User: I am looking at an 88-residue minibinder against the bacterial large ribosomal subunit protein bL21.

Target: MYAIIQTGGKQYRVENGTRLSVEKLPQELGAEVQIPEVLLINGDNGSGLQIGQPFVANSKVVAKVVRHFRADKVIIFKKRSKKGYKKMQGHRQNLTEIEVKEISL

Starting binder: GKYEYIVIEADGDTLRISLRESEPPEGGPPVYIYRTSLSVDEIKERVASFIREKLGEEVIEVERLKNEEYNVLIFYTRYRIILVVIEQ

Predicted starting complex, target first:
């Protein structure tokens, strides 16, 4: 059983016990987070397939905040024909690591 | 911050796929395709081509699911998941 969730405008595949990094969330370390934007839930052999319109009704993913951190994202311009090209641009992303505790229907 | 999402519009045999940047959408939906004469396989190929050519991303896996009302394609890349819901 897995779900496709949306948070911070991005989509993630999650199962119970999944650890993942998402766009920064406001909750404190160790706090419970409820993610209501569940786009799809797939049970075993497709018999539990639920598709949101846009979200699956009466569903949520419950997770625990593990940490908040920043990650670097590097953007490289590689066009030689352009005078004054930008070589490398650091872009930091504020992220939250969460651990999924429950996919609730 | 800005968010990127895929918009797919179907009109008969025409499938237009675009990438948009906007403010974070409140409950941005999956990509829905109605009224199309394209097969699921044709849609899969067009979306995969868009991901590779316009986004410059490798398609790692495509998962195909269905129920009585919909076919669903789930595209996985290193950077994103693209969910395409196709009305039967």

How does the binder sit?

Model: All structures and outcomes here are computed, and none comes from an experiment. The binder lays its strands against the target's. Binder I81 rests on target I4, Q11, Y12 and R13, and L83 on target L39 and L40. L65 meets target L40, N42 and L49, while Y70, V72 and V85 gather around target I51. E63 hydrogen-bonds to target Y2 and forms a salt bridge with target R13. Y76 hydrogen-bonds to that same arginine, and Y32 to the backbone of target G52.

User: What does G27→A + Y32→Q + L65→G do to the binder?

Model: It is predicted to weaken binding. Q32 loses the hydrogen bond to target G52, G65 only grazes target N42 and L49, and the binder shifts. Removing the leucine probably uncovers nonpolar surface, though the replacements cannot be judged separately.

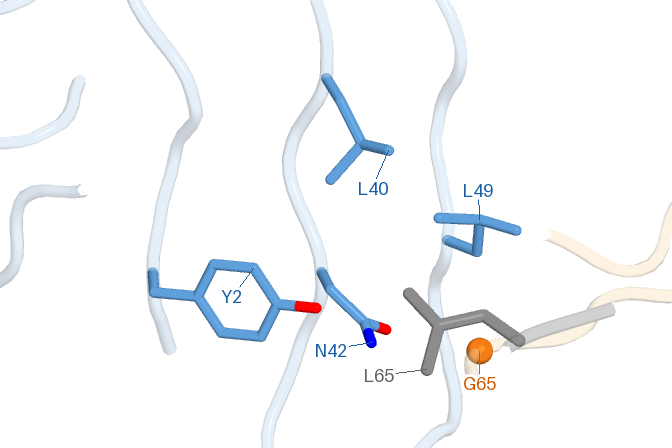
L65→G beside target Y2, L40, N42 and L49, with the old side chain gray, the new one orange and target residues blue. The close-ups each come from a single predicted structure, whose polar contacts are dashed; the text counts only contacts that most of the models share.

User: And G28→Y + P29→M + E63→Y?

Model: Predicted affinity is lower. M29 settles against target P54, but Y63 gives up the hydrogen bond to target Y2 and the salt bridge to target R13, and the binder moves. Those losses may outweigh the added packing.

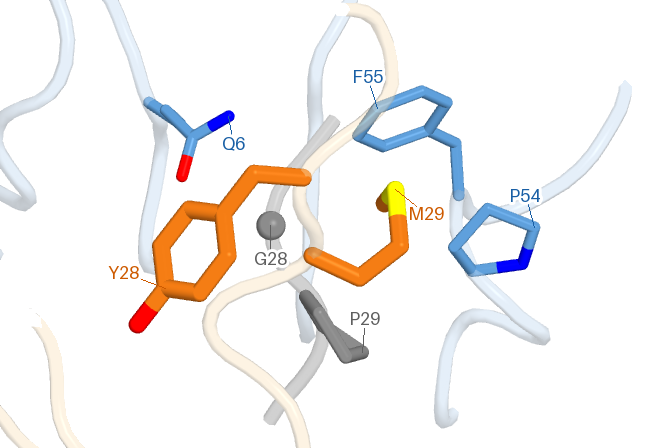
P29→M and G28→Y near target Q6, P54 and F55.

User: How does E26→N + G27→W + I74→F fare?

Model: This mutant is strongly disfavored by the calculation. W27 reaches target G8 and G9, and F74 presses on target Y2, I4 and L40. However, E63, L65 and Y76 each lose an interaction, suggesting that the added bulk disturbs its neighbors.

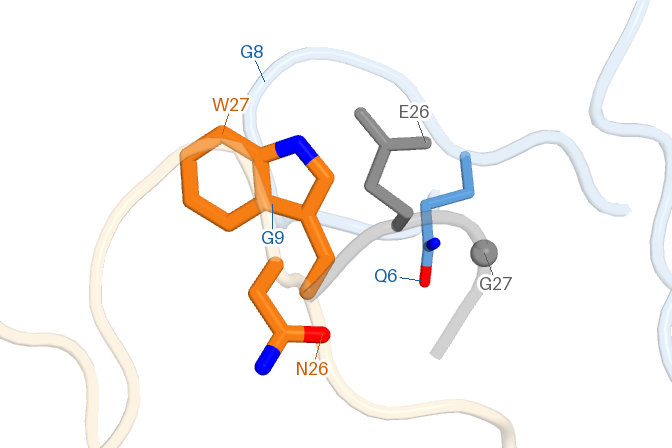
G27→W and E26→N near target Q6, G8 and G9, with the old binder laid onto the new pose.

User: What about Y76→E alone?

Model: It is predicted to impair binding. Tyrosine both lies against target R13 and hydrogen-bonds to it, whereas glutamate finds no lasting contact. An opposite charge apparently cannot substitute for the ring's reach and surface.

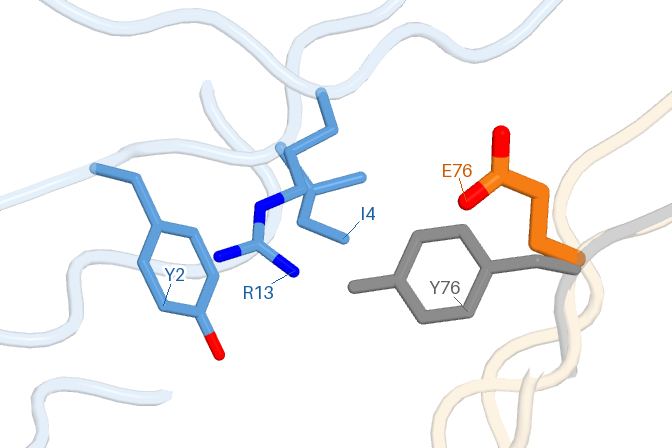
Y76→E beside target Y2, I4 and R13.

User: What happens with N67→V + I74→R + I81→V?

Model: Predicted affinity is far lower. No reliable pose emerges, so any explanation is tentative. Arginine would bring a charge near target L40, and valine would shorten the side chain covering target I4 and Y12.

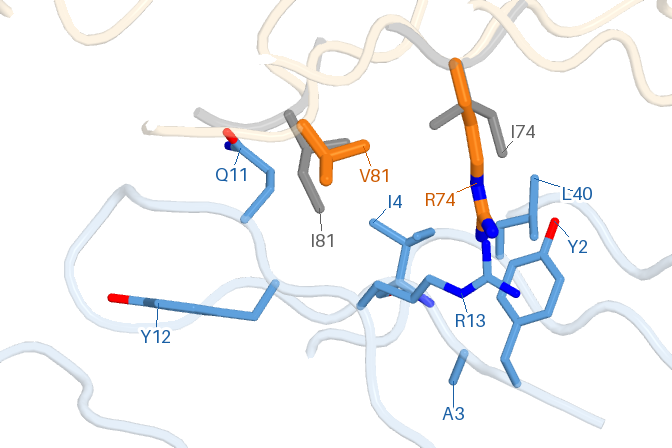
I81→V and I74→R laid onto the earlier pose, with target Y2, A3, I4, Q11, Y12, R13 and L40.

User: And P29→A + Y32→F + I81→K?

Model: This is predicted to diminish binding sharply, and the binder cannot be placed with confidence. Burying lysine's charge against target I4 is a plausible cause, but this mutant does not isolate it.

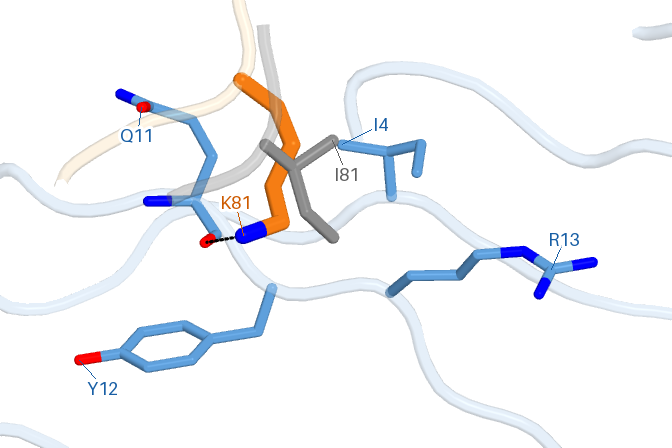
I81→K with target I4, Q11, Y12 and R13.

User: What does L83→I do?

Model: It is predicted to strengthen binding. Isoleucine keeps leucine's contacts with target L39 and L40 and adds target I4, although E63 loses its salt bridge. Branching nearer the backbone seems to fit this hydrophobic patch better at the same size. This mutant replaces the starting design as the current lead.

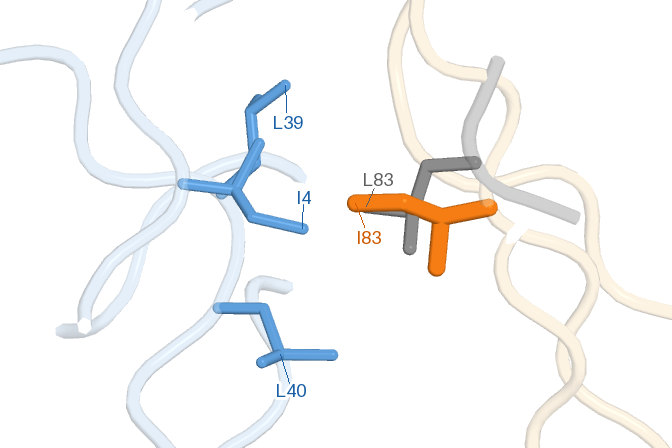
L83→I among target I4, L39 and L40.

User: On that background, how about Y3→E + G28→N + R80→M?

Model: The calculation disfavors it. E3 loses the tyrosine's contact with target G9, N28 only brushes target Q6, and position 80 stays marginal to target Q11. An exposed glycine offers a flat surface for a ring, so losing Y3 may be the cost.

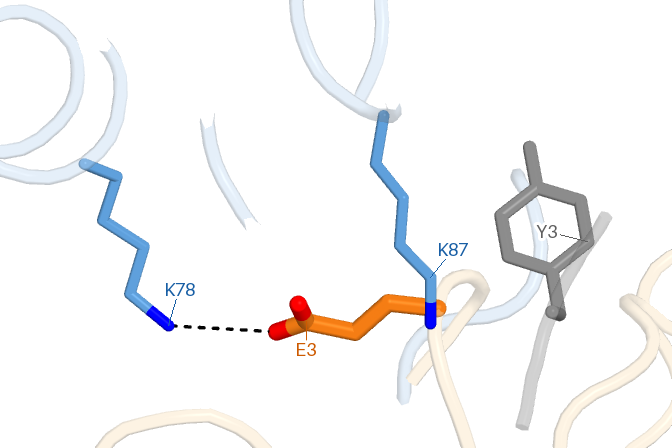
Y3→E with target K78 and K87, the old binder laid onto the new pose.

User: And G27→N + N67→I + I83→F?

Model: It is predicted to weaken binding greatly, leaving no dependable pose. Phenylalanine may be too large for the space isoleucine fills among target I4, L39 and L40, though the other replacements could contribute.

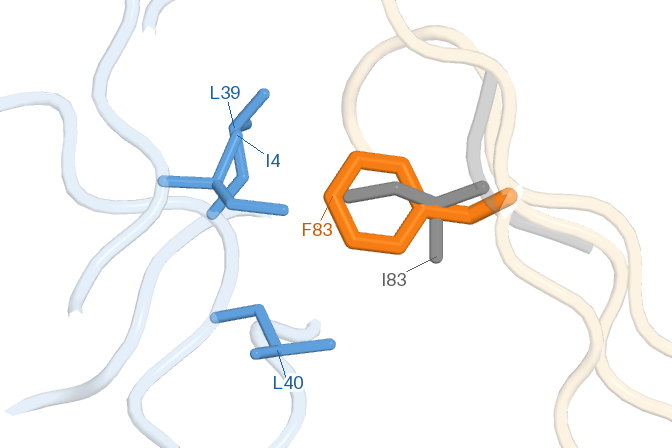
I83→F with target I4, L39 and L40.

User: What comes of L65→Y?

Model: Predicted affinity is lower. Tyrosine still meets target N42, but leaves target L49 for target N45 and G46. E63 regains its salt bridge without rescuing the mutant, which suggests that the leucine-to-leucine contact matters more.

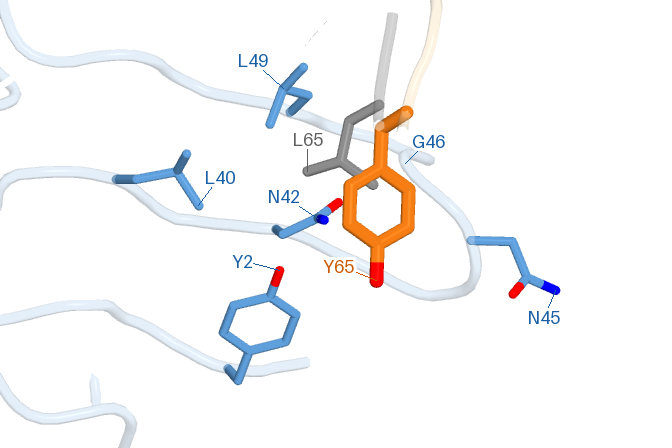
L65→Y near target Y2, L40, N42, N45, G46 and L49.

User: How about Y3→L + Y32→Q + I81→F?

Model: It is heavily disfavored by the calculation, with no trustworthy placement. In the current lead, I81 combines side-chain packing with a backbone hydrogen bond to target Q11. A bulky ring might disrupt both, but the contacts of Y3 and Y32 are also at stake.

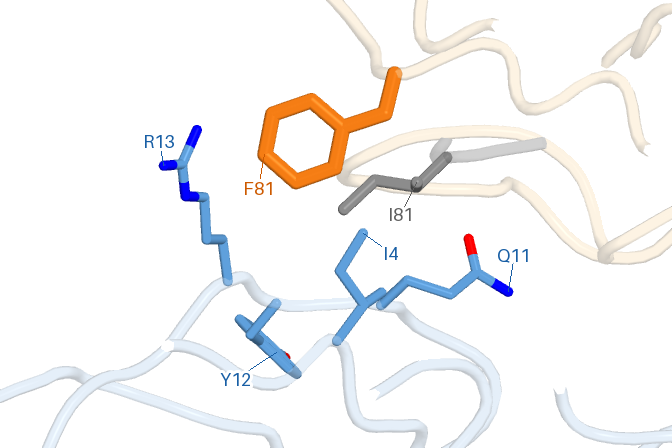
I81→F with target I4, Q11, Y12 and R13.

User: And Y32→M + E63→K + K66→G?

Model: This is predicted to diminish binding. M32 loses the bond to target G52 and merely skims target Q53. K63 lets go of target Y2 and puts a positive charge near target R13, which probably repels it. Position 66 stays peripheral.

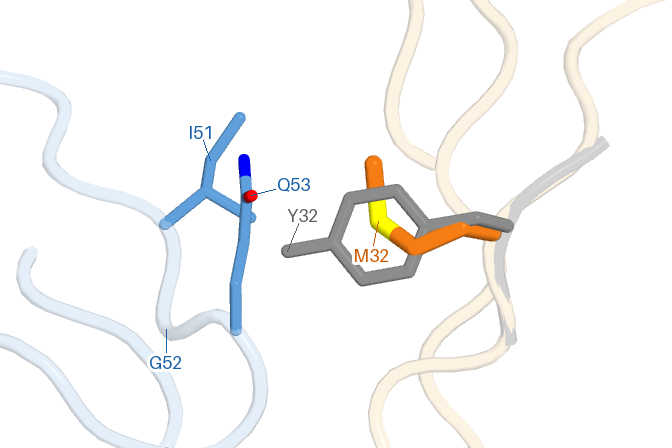
Y32→M beside target I51, G52 and Q53.

User: What does R20→E + Y32→I + V85→A give?

Model: Predicted affinity is essentially unchanged, so the current lead stays. I32 keeps contact with target Q53 without bonding to target G52, and A85 largely withdraws from target I51. New contacts may compensate: P30 meets target I51, and N67 hydrogen-bonds to the backbone of target L49.

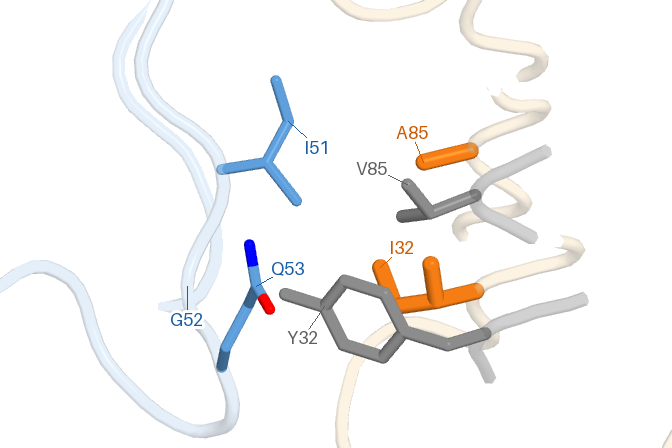
Y32→I and V85→A near target I51, G52 and Q53.

User: And Y3→L + Y32→T + E63→F?

Model: It is predicted to impair binding severely. None of the new side chains holds a steady contact, so their links to target G9, G52, Q53 and Y2 disappear and the binder shifts. Releasing several separate anchors together probably explains the size of the drop.

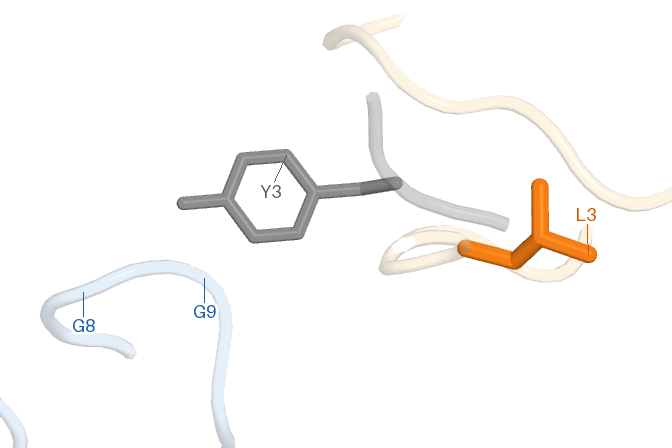
Y3→L near target G8 and G9.

User: What about Y32→Q + I81→L + I83→V?

Model: Predicted affinity is much lower. L81 keeps the same neighbors but loses the backbone bond to target Q11. The smaller V83 hardly reaches the hydrophobic patch, Q32 disengages, and the binder moves. Side-chain shape seems to matter here beyond hydrophobicity, though the effects are entangled.

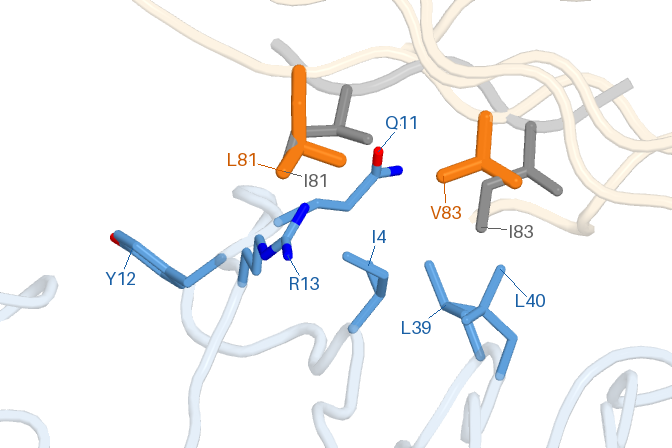
I81→L and I83→V with target I4, Q11, Y12, R13, L39 and L40.

User: How does G27→A + Y32→F + Y34→R fare?

Model: It is predicted to boost binding and becomes the current lead. F32 trades the bond to target G52 for packing against target I51, while keeping target Q53. The backbone of A27 hydrogen-bonds to target Q6, P29 rests on target P54, and R34 only grazes target Q53. No single replacement can take the credit, but the tyrosine hydroxyl looks dispensable.

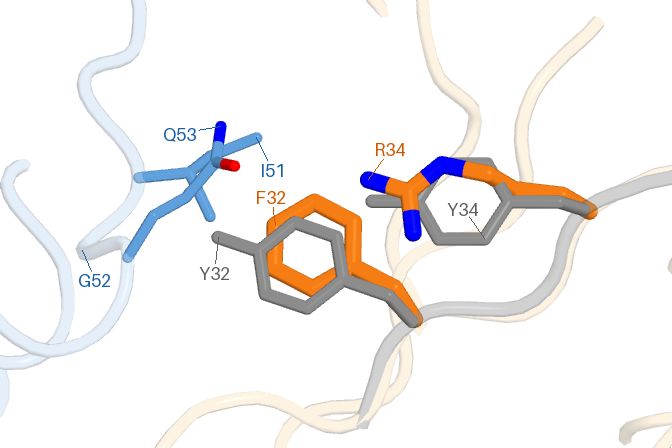
Y32→F and Y34→R beside target I51, G52 and Q53.

User: And Y5→R + P29→G + V31→I?

Model: The calculation favors it, making it the current lead. Positions 5 and 31 have no steady target contact before or after. G29 loosens the contact with target P54, while G28 gains a backbone hydrogen bond to target Q6. Glycine's flexibility may let the loop settle better, though the contacts do not fully explain the gain.

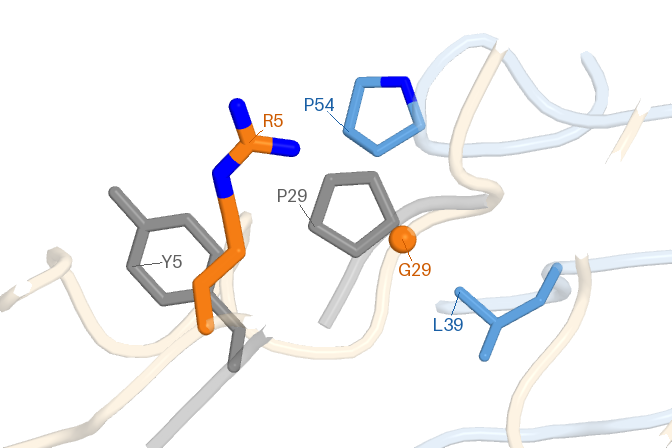
P29→G and Y5→R with target L39 and P54.

User: Which design is best overall?

Model: The one carrying Y5→R + G27→A + P29→G + V31→I + Y32→F + Y34→R + L83→I. Its predicted affinity is far higher than the starting design's, and its interface is modelled with confidence.

Final binder: GKYERIVIEADGDTLRISLRESEPPEAGGPIFIRRTSLSVDEIKERVASFIREKLGEEVIEVERLKNEEYNVLIFYTRYRIIIVVIEQ

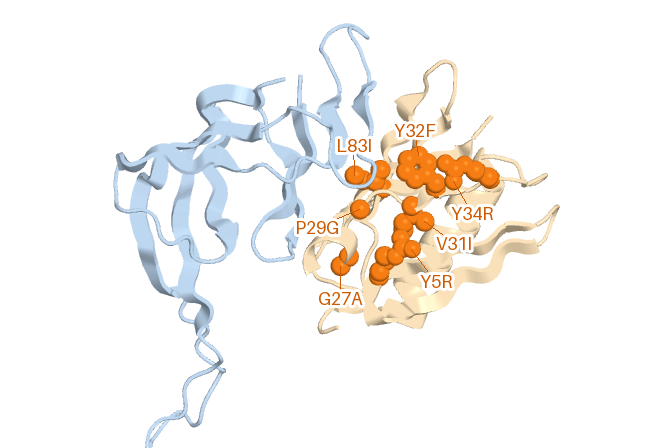
The final complex, target pale blue and binder pale orange, with side chains that differ from the start as orange spheres.

User: What does this target want from a binder?

Model: The predictions favor a closely fitted hydrophobic center. That means isoleucine at 83 against target I4, L39 and L40, and isoleucine at 81 over target I4 and Q11 through R13, with a backbone bond to target Q11.

Around it, single replacements support leucine at 65 against target L49 and tyrosine at 76 against target R13. Combined mutants suggest, less firmly, glutamate at 63 for target Y2, tyrosine at 3 for target G9, and phenylalanine at 32 for target I51 and Q53. In the best model, the loop offers backbone hydrogen bonds from P25 and G28 to target Q6, while P30, Y70 and V85 help cover target I51.

The calculations disfavor tyrosine at 65 and glutamate at 76. They also disfavor mutants that replace I81, resize I83, put extra bulk or charge at 74, or remove several outer anchors together, although those changes are seen only in combination.